The target is the bacterial ATP-dependent Clp protease proteolytic subunit.

Target sequence: MIIAQILFLQSEDPEKDINVYINTPGGSVTSGLAIYDTMQFVKPDIATYCVGQAASMGALLLAAGSKGKRFALPHARIMIHQPWGGVQGAAEDIHIQAREILRLRDKINELIAKHTNQPLEKVRKDTDRDYFMNAEEAKEYGVIDTVIYPKEEQK

Starting nanobody, numbered sequentially along its chain: EVQLVESGGGVVQPGGSLRLSCAASGFSISNADLYWYRQAAGIERELIASISILGGTDYVDSVKGRFTISRDNSENTMYLQMNSLRAEDTGLYYCTAQEPKPFSEIWLSGDDYWGQGTLVTVSS

Structure prediction before any mutation:
């Protein structure tokens, strides 16, 4: 379990950065928020790396790395969007579930805005649909700090 | 069998330079995050430099600008270039490696492998 490993690494050396390599199309919002909370809770800095893609909750985790320690490879794809899902049941059950999805959307947008230093209203607009970024665009947006280039491509 | 073997330590005058090597066998360093620690007598080991699989580097403030960590994946060897050495740099230098642990589509820092250490003495 990712959470257990993060807590274990803190107990082994609370001064050693924890490296998190991300290549995910996304996943469960609640599972992602649990990982997010753990990353923010622990004493070590978290260095995040996007390899391939960081979509949906993966993009939030990428942005949630420690300032200055958020990275992506040059051909990485980063995508942010609102939570997606469906609900079934009696009318009252549908209403309850829809309200929860909207609350999660608002929370996720707040966290993205926090970690990217973007205005919340811009984030709300951008995440209304799938918003794709390459590595340099993600840096401009504030999702990452540095694009890692191979030695031969570096200036 | 995983092994890390440090070399390049020795005695040097203040202001001098040394290059430490860490030769790995039993795994590929291209798959590992790599670290240098040092330990002065009577003090706990201190992480001084790191280089991730993807090339991100970090240094403790006391060595920034003077030490450079690097890797040569073709030789399966990591290096620490130490310039402008000071008396307080004296100590036993260890290299370590961490292969990431997979958790589905996310990988985290894993268990450490350690070398035996190489002694650096900076004496006037």
């Amino acid at each position: 379990m990712i959470i257990a490993q993060i807590l274990f690494l803190q107990s082994e050396d609370p001064e050693k950065d924890i490296n998190v390599y991300i290549n995910t199309p996304g996943g469960s919002v609640t599972s992602g928020l649990a990982i997010y909370d753990t990353m923010q809770f622990v004493k070590p800095d978290i260095a995040t790396y996007c390899v391939g893609q960081a979509a949906s909750m993966g993009a939030l985790l990428l942005a949630a790395g420690s300032k200055g320690k958020r990275f992506a490879l040059p051909h990485a794809r980063i995508m942010i969007h609102q939570p997606w899902g469906g609900v079934q049941g009696a009318a009252e059950d549908i209403h309850i579930q829809a309200r929860e999805i909207l609350r999660l959307r608002d929370k996720i947008n707040e966290l993205i805005a926090k970690h990217t230093n973007q205005p919340l209203e811009k984030v709300r607009k951008d995440t209304d649909r799938d918003y794709f970024m390459n590595a340099e665009e993600a840096k401009e947006y504030g999702v990452i700090d540095t694009v890692i280039y191979p030695k031969e491509e570096q200036k | 069998e995983v092994q890390l073997v440090e070399s390049g330590g020795g005695v040097v005058q203040p202001g001098g330079s040394l290059r430490l090597s860490c030769a790995a066998s039993g795994f590929s360093i291209s798959n590992a995050d790599l670290y240098w620690y040092r330990q002065a007598a009577g003090i706990e080991r201190e992480l001084i430099a790191s280089i991730s699989i993807l090339g991100g580097t970090d240094y403790v403030d006391s060595v920034k600008g003077r030490f450079t960590i690097s890797r040569d994946n073709s030789e399966n060897t990591m290096y620490l270039q130490m310039n402008s050495l000071r008396a307080e740099d004296t100590g036993l230098y260890y290299c370590t490696a961490q292969e990431p642990k997979p958790f589905s589509e996310i990988w985290l820092s894993g268990d450490d492998y350690w070398g035996q250490g190489t002694l650096v003495t900076v004496s006037s």

All structures and binding outcomes here are computed predictions, and none is an experimental measurement.

## Round 1: position 109

With p.Ser109Gly in CDR3, predicted binding is greatly improved. The serine hydrogen-bonds to target Gln5 and Asn19 and rests against Leu9, whereas glycine only grazes Gln5 and Leu9. These losses do not explain the gain, though glycine may let the loop adopt a less strained shape. This variant becomes the baseline.

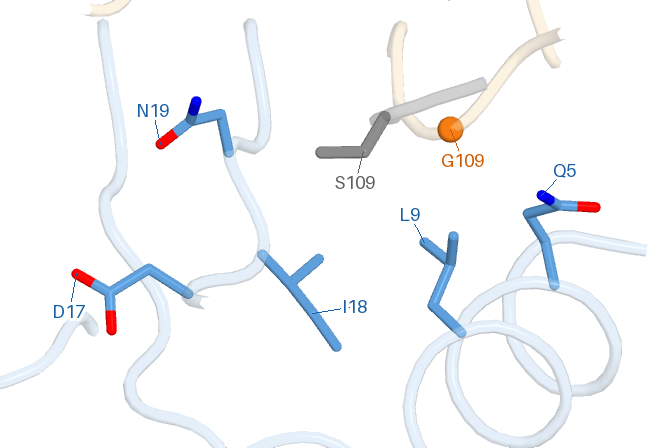
The p.Ser109Gly site with target Gln5, Leu9 and Asn19, with the old side chain in gray, the new in orange and target residues in blue. Dashes in these pictures mark polar contacts in a single prediction; the text counts only contacts that most of the models share.

## Round 2: position 107

The CDR3 replacement p.Trp107Ile sharply reduces predicted binding and is dropped. Like tryptophan, isoleucine lies against target Tyr21 and shares a backbone hydrogen bond with it, but binder Pro100 loses its contact with that tyrosine. The large indole may help hold the surrounding loop in place.

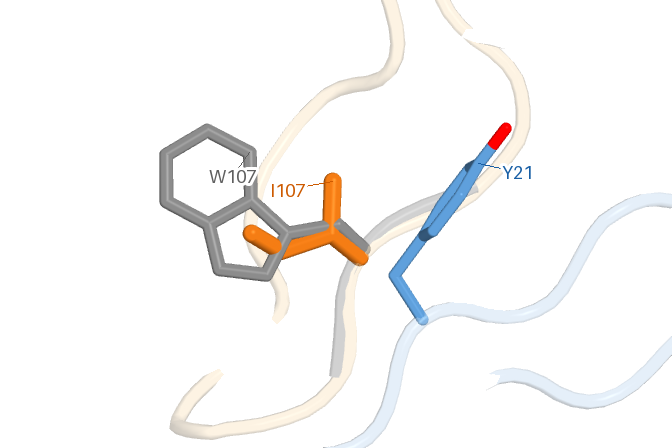
The p.Trp107Ile site beside target Tyr21.

## Round 3: position 107

By the model, p.Trp107Phe makes the nanobody less likely to bind, so tryptophan stays. The backbone bond and packing with target Tyr21 both persist, leaving the loss unexplained by contacts. The penalty is milder than with isoleucine, which suggests that a smaller aromatic ring partly substitutes for the indole.

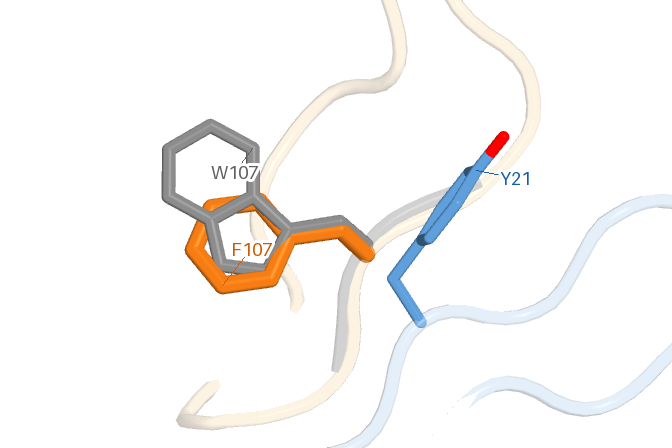
The p.Trp107Phe site beside target Tyr21.

## Round 4: position 100

After p.Pro100Trp in CDR3, predicted binding is strongly reduced, and the baseline stands. Proline sits against target Tyr21, while the tryptophan variant cannot be placed reliably on the target. So large a side chain may not fit, but there are no dependable new contacts to confirm this.

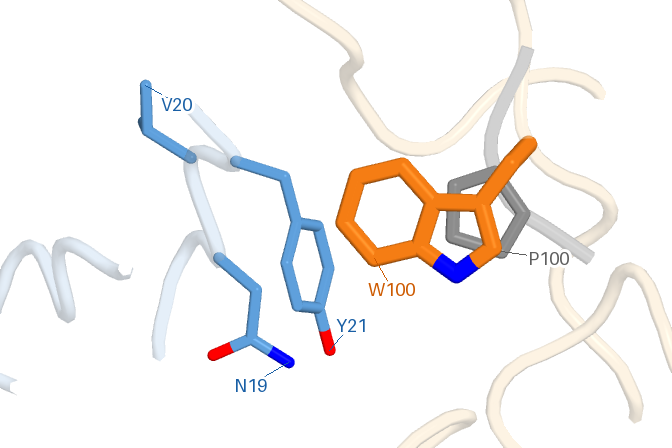
The p.Pro100Trp site with target Asn19, Val20 and Tyr21.

## Round 5: position 35

In CDR1, p.Tyr35Lys leaves the design far less likely to bind, by the model, and is not kept. Tyrosine leans on target Lys16, and with lysine the model finds no trustworthy arrangement of the complex. Repulsion between the two positive side chains is a plausible cause, as is loss of the ring.

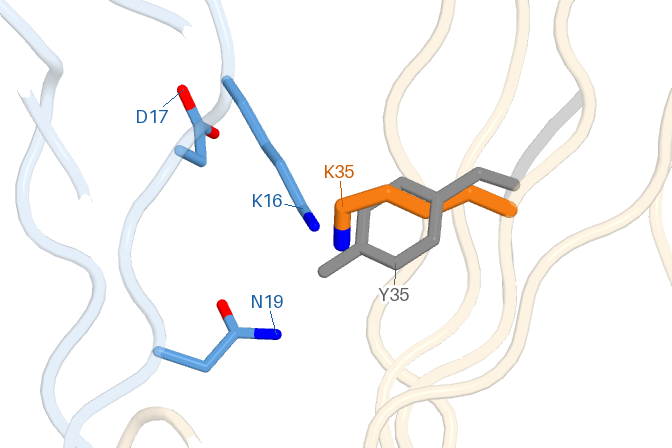
The p.Tyr35Lys site with target Lys16, Asp17 and Asn19.

## Round 6: position 58

The CDR2 replacement p.Asp58Arg leaves predicted binding essentially unchanged. Aspartate forms a salt bridge with target Lys69 but lies near the like-charged Asp17. Arginine reverses this, pairing with Asp17 while approaching Lys69. Each charge meets both attraction and repulsion, which may explain the tie. The baseline keeps aspartate.

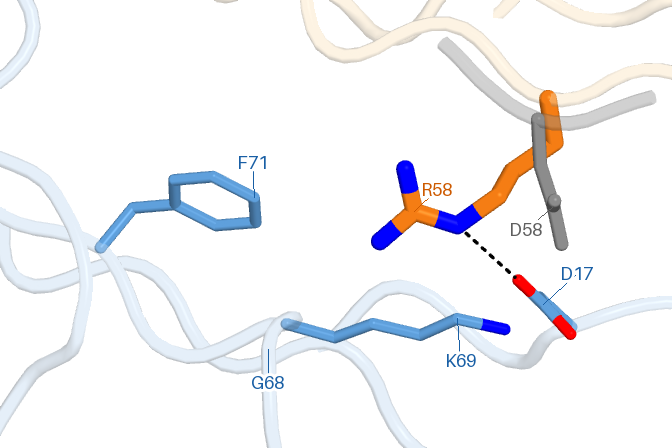
The p.Asp58Arg site with target Asp17 and Lys69.

## Round 7: position 105

With p.Glu105Asp in CDR3, predicted binding is improved, and the replacement joins the baseline. Aspartate retains the backbone bond to target Asn23 and the hydrogen bond and packing with Thr24, giving up only the contact with Pro25. The shorter acid may make the same polar interactions with less flexibility to restrain.

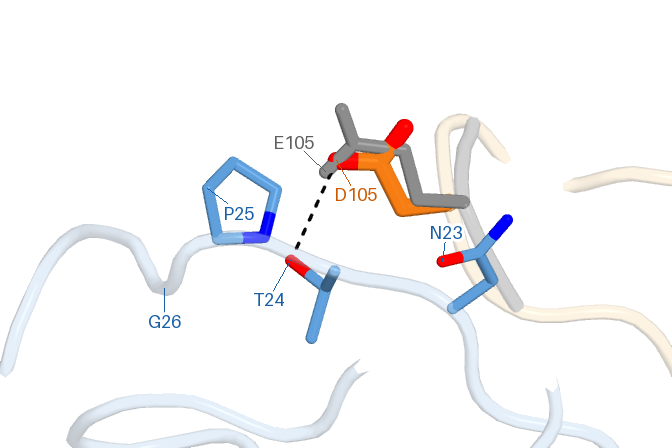
The p.Glu105Asp site with target Asn23, Thr24 and Pro25.

## Round 8: position 100

The model rates p.Pro100Ile about as likely to bind as the baseline, so proline remains. Isoleucine also contacts target Tyr21. Binder Gly109 gains a backbone bond to target Gln5, while binder Ile53 loses its backbone bond to Tyr21 and binder Asp33 stops packing against target Asn19. The site seems to accept a moderately sized nonpolar residue more readily than tryptophan.

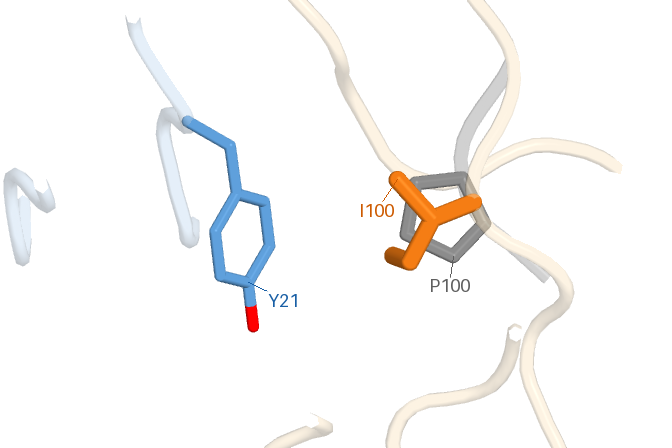
The p.Pro100Ile site beside target Tyr21.

## Round 9: position 53

In CDR2, p.Ile53Val makes no appreciable difference to predicted binding and is not carried forward. Valine preserves both the backbone hydrogen bond and the packing with target Tyr21, so the extra carbon of isoleucine appears to add little.

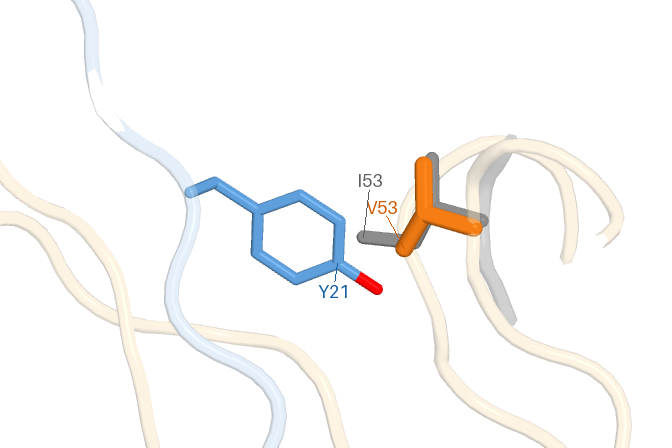
The p.Ile53Val site beside target Tyr21.

## Round 10: position 56

The CDR2 replacement p.Gly56Val makes the nanobody far more likely to bind, by the model, and enters the baseline. Glycine only brushes target Tyr49. Valine nestles against target Tyr49, Phe71 and Ile148, and binder Leu54 now reaches Ile148 too. The gain probably comes from covering a hydrophobic patch on the target's strands that glycine leaves open.

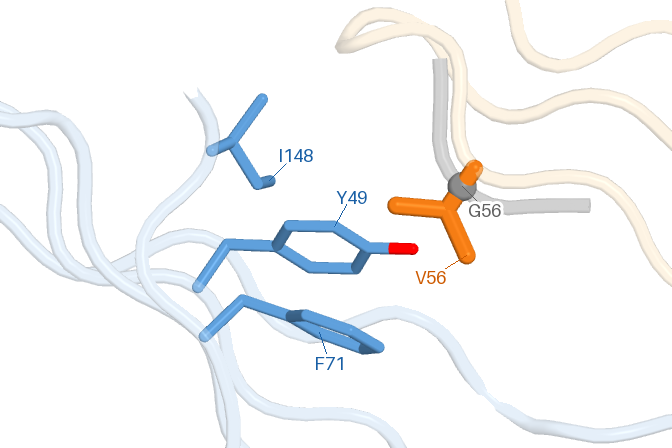
The p.Gly56Val site with target Tyr49, Phe71 and Ile148.

## Round 11: position 58

With p.Asp58Tyr, predicted binding is about the same, and aspartate stays. In the current baseline, the aspartate lies near target Asp17 without its earlier salt bridge. Tyrosine removes that like-charge pairing but finds no lasting contact, suggesting that this position contributes little.

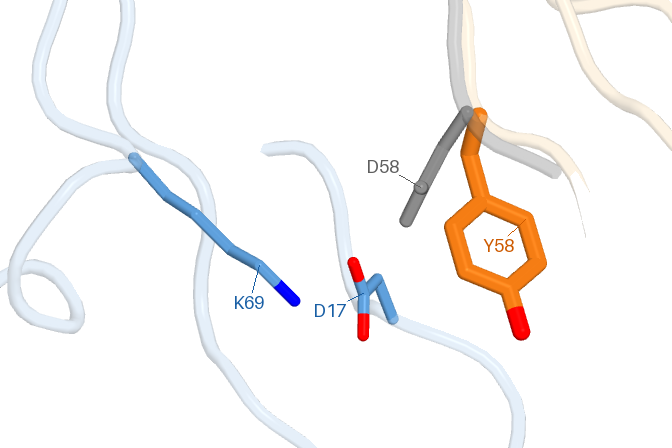
The p.Asp58Tyr site with target Asp17 and Lys69.

## Round 12: position 112

In CDR3, p.Asp112Leu leaves predicted binding effectively unchanged and is set aside. Aspartate sits close to the similarly charged target Glu12, while leucine only skims Glu12 and Lys16. These charged residues seem to offer a nonpolar side chain little to hold.

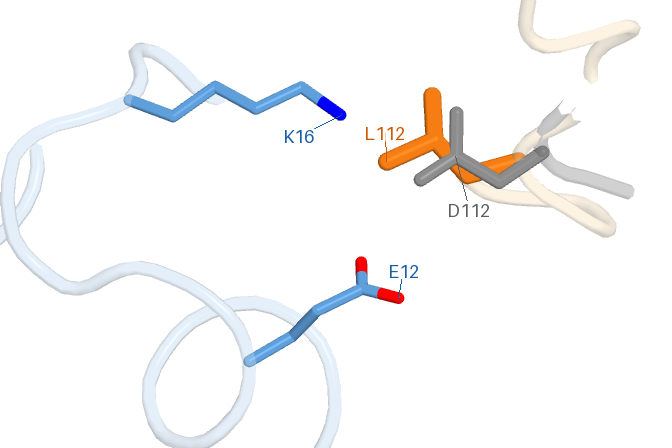
The p.Asp112Leu site with target Glu12 and Lys16.

## Round 13: position 33

The CDR1 replacement p.Asp33Gly reduces predicted binding, so the baseline holds. Aspartate hydrogen-bonds and packs with target Asn19 and Tyr21, whereas glycine makes no consistent contact. Binder Gln98 also loses its hydrogen bond to target Lys16. New links from binder Tyr37 to target Asp13 and from binder Asp112 to target Lys16 apparently fail to compensate.

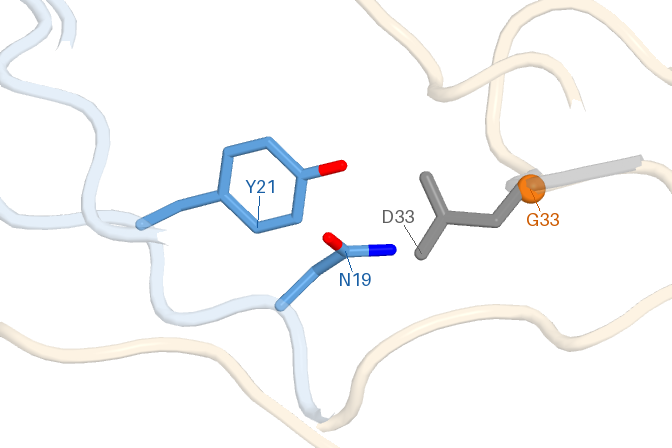
The p.Asp33Gly site with target Asn19 and Tyr21.

## Round 14: position 33

With p.Asp33Phe, predicted binding is greatly reduced, and aspartate is again retained. The ring touches target Asn19 and Tyr21 but lacks the acid's hydrogen bonds. Binder Ser52 loses its bond to target Tyr49, and binder Ile53 loses its hold on Tyr21, although binder Tyr37, Gly109 and Asp112 gain polar contacts. The added bulk may displace CDR2, which would explain a heavier penalty than with glycine.

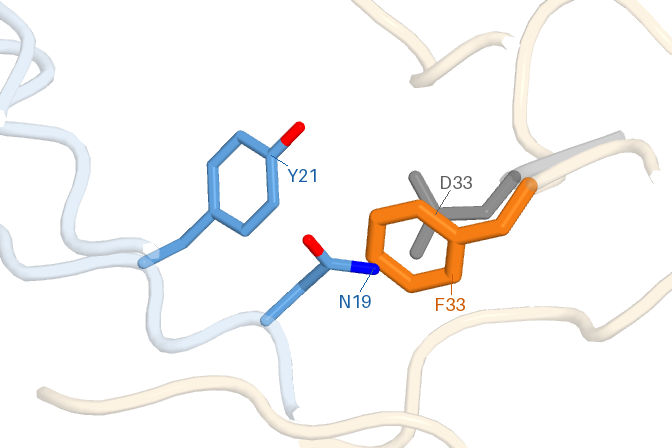
The p.Asp33Phe site with target Asn19 and Tyr21.

## Round 15: position 53

By the model, p.Ile53Phe is less likely to bind, and it is not kept. Phenylalanine maintains the backbone bond and packing with target Tyr21, and binder Tyr37, Gly109 and Asp112 gain polar contacts. However, packing is lost between binder Asp33 and target Asn19, and between binder Ser52 and target Tyr49. Since valine is tolerated, the larger ring may crowd its neighbors.

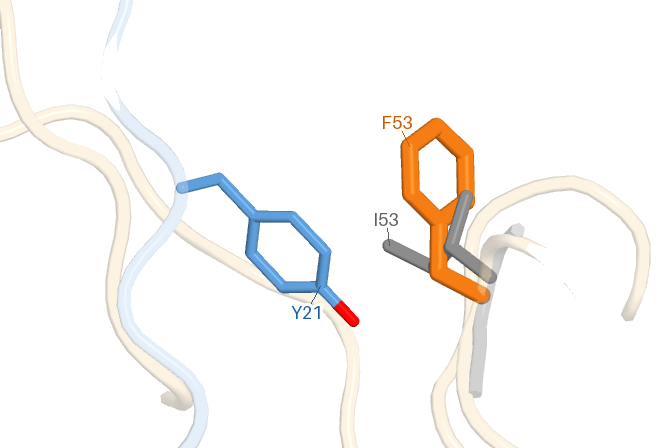
The p.Ile53Phe site beside target Tyr21.

## What the predictions favor

The best design carries p.Gly56Val/p.Glu105Asp/p.Ser109Gly. Its predicted binding is greatly improved over the start, and its interface is modelled with confidence.

Final sequence: EVQLVESGGGVVQPGGSLRLSCAASGFSISNADLYWYRQAAGIERELIASISILGVTDYVDSVKGRFTISRDNSENTMYLQMNSLRAEDTGLYYCTAQEPKPFSDIWLGGDDYWGQGTLVTVSS

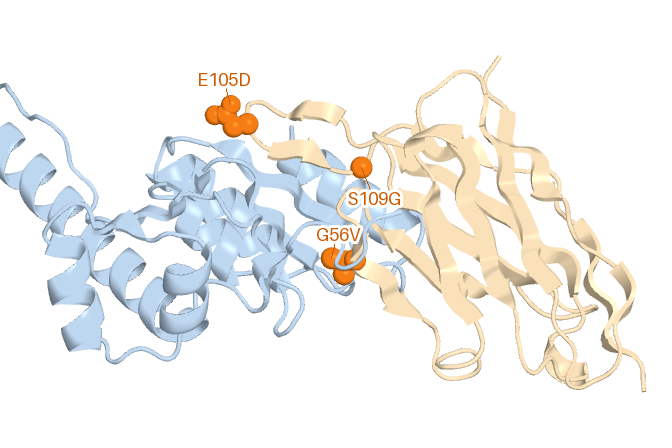
The whole final complex, with the target in pale blue, the binder in pale orange and side chains that differ from the start as orange spheres.

The predictions favor a binder that surrounds target Tyr21 and covers the nearby hydrophobic patch of Tyr49, Phe71 and Ile148. Around Tyr21, the binder does best with hydrogen-bonding Asp33, isoleucine or valine at 53, proline or isoleucine at 100, and tryptophan at 107. Binder Val56 covers the patch alongside Leu54. CDR3 fares better with the shorter acid at 105 and glycine at 109. Its nonpolar Phe103, Ile106 and Leu108 meet the target's N-terminal helix, but are not varied here.

The predictions disfavor aromatic bulk at binder positions 33, 53 and 100, removal of the Asp33 side chain, smaller residues at 107, and lysine at 35 beside target Lys16. The replacements tried at 58 and 112 make little predicted difference.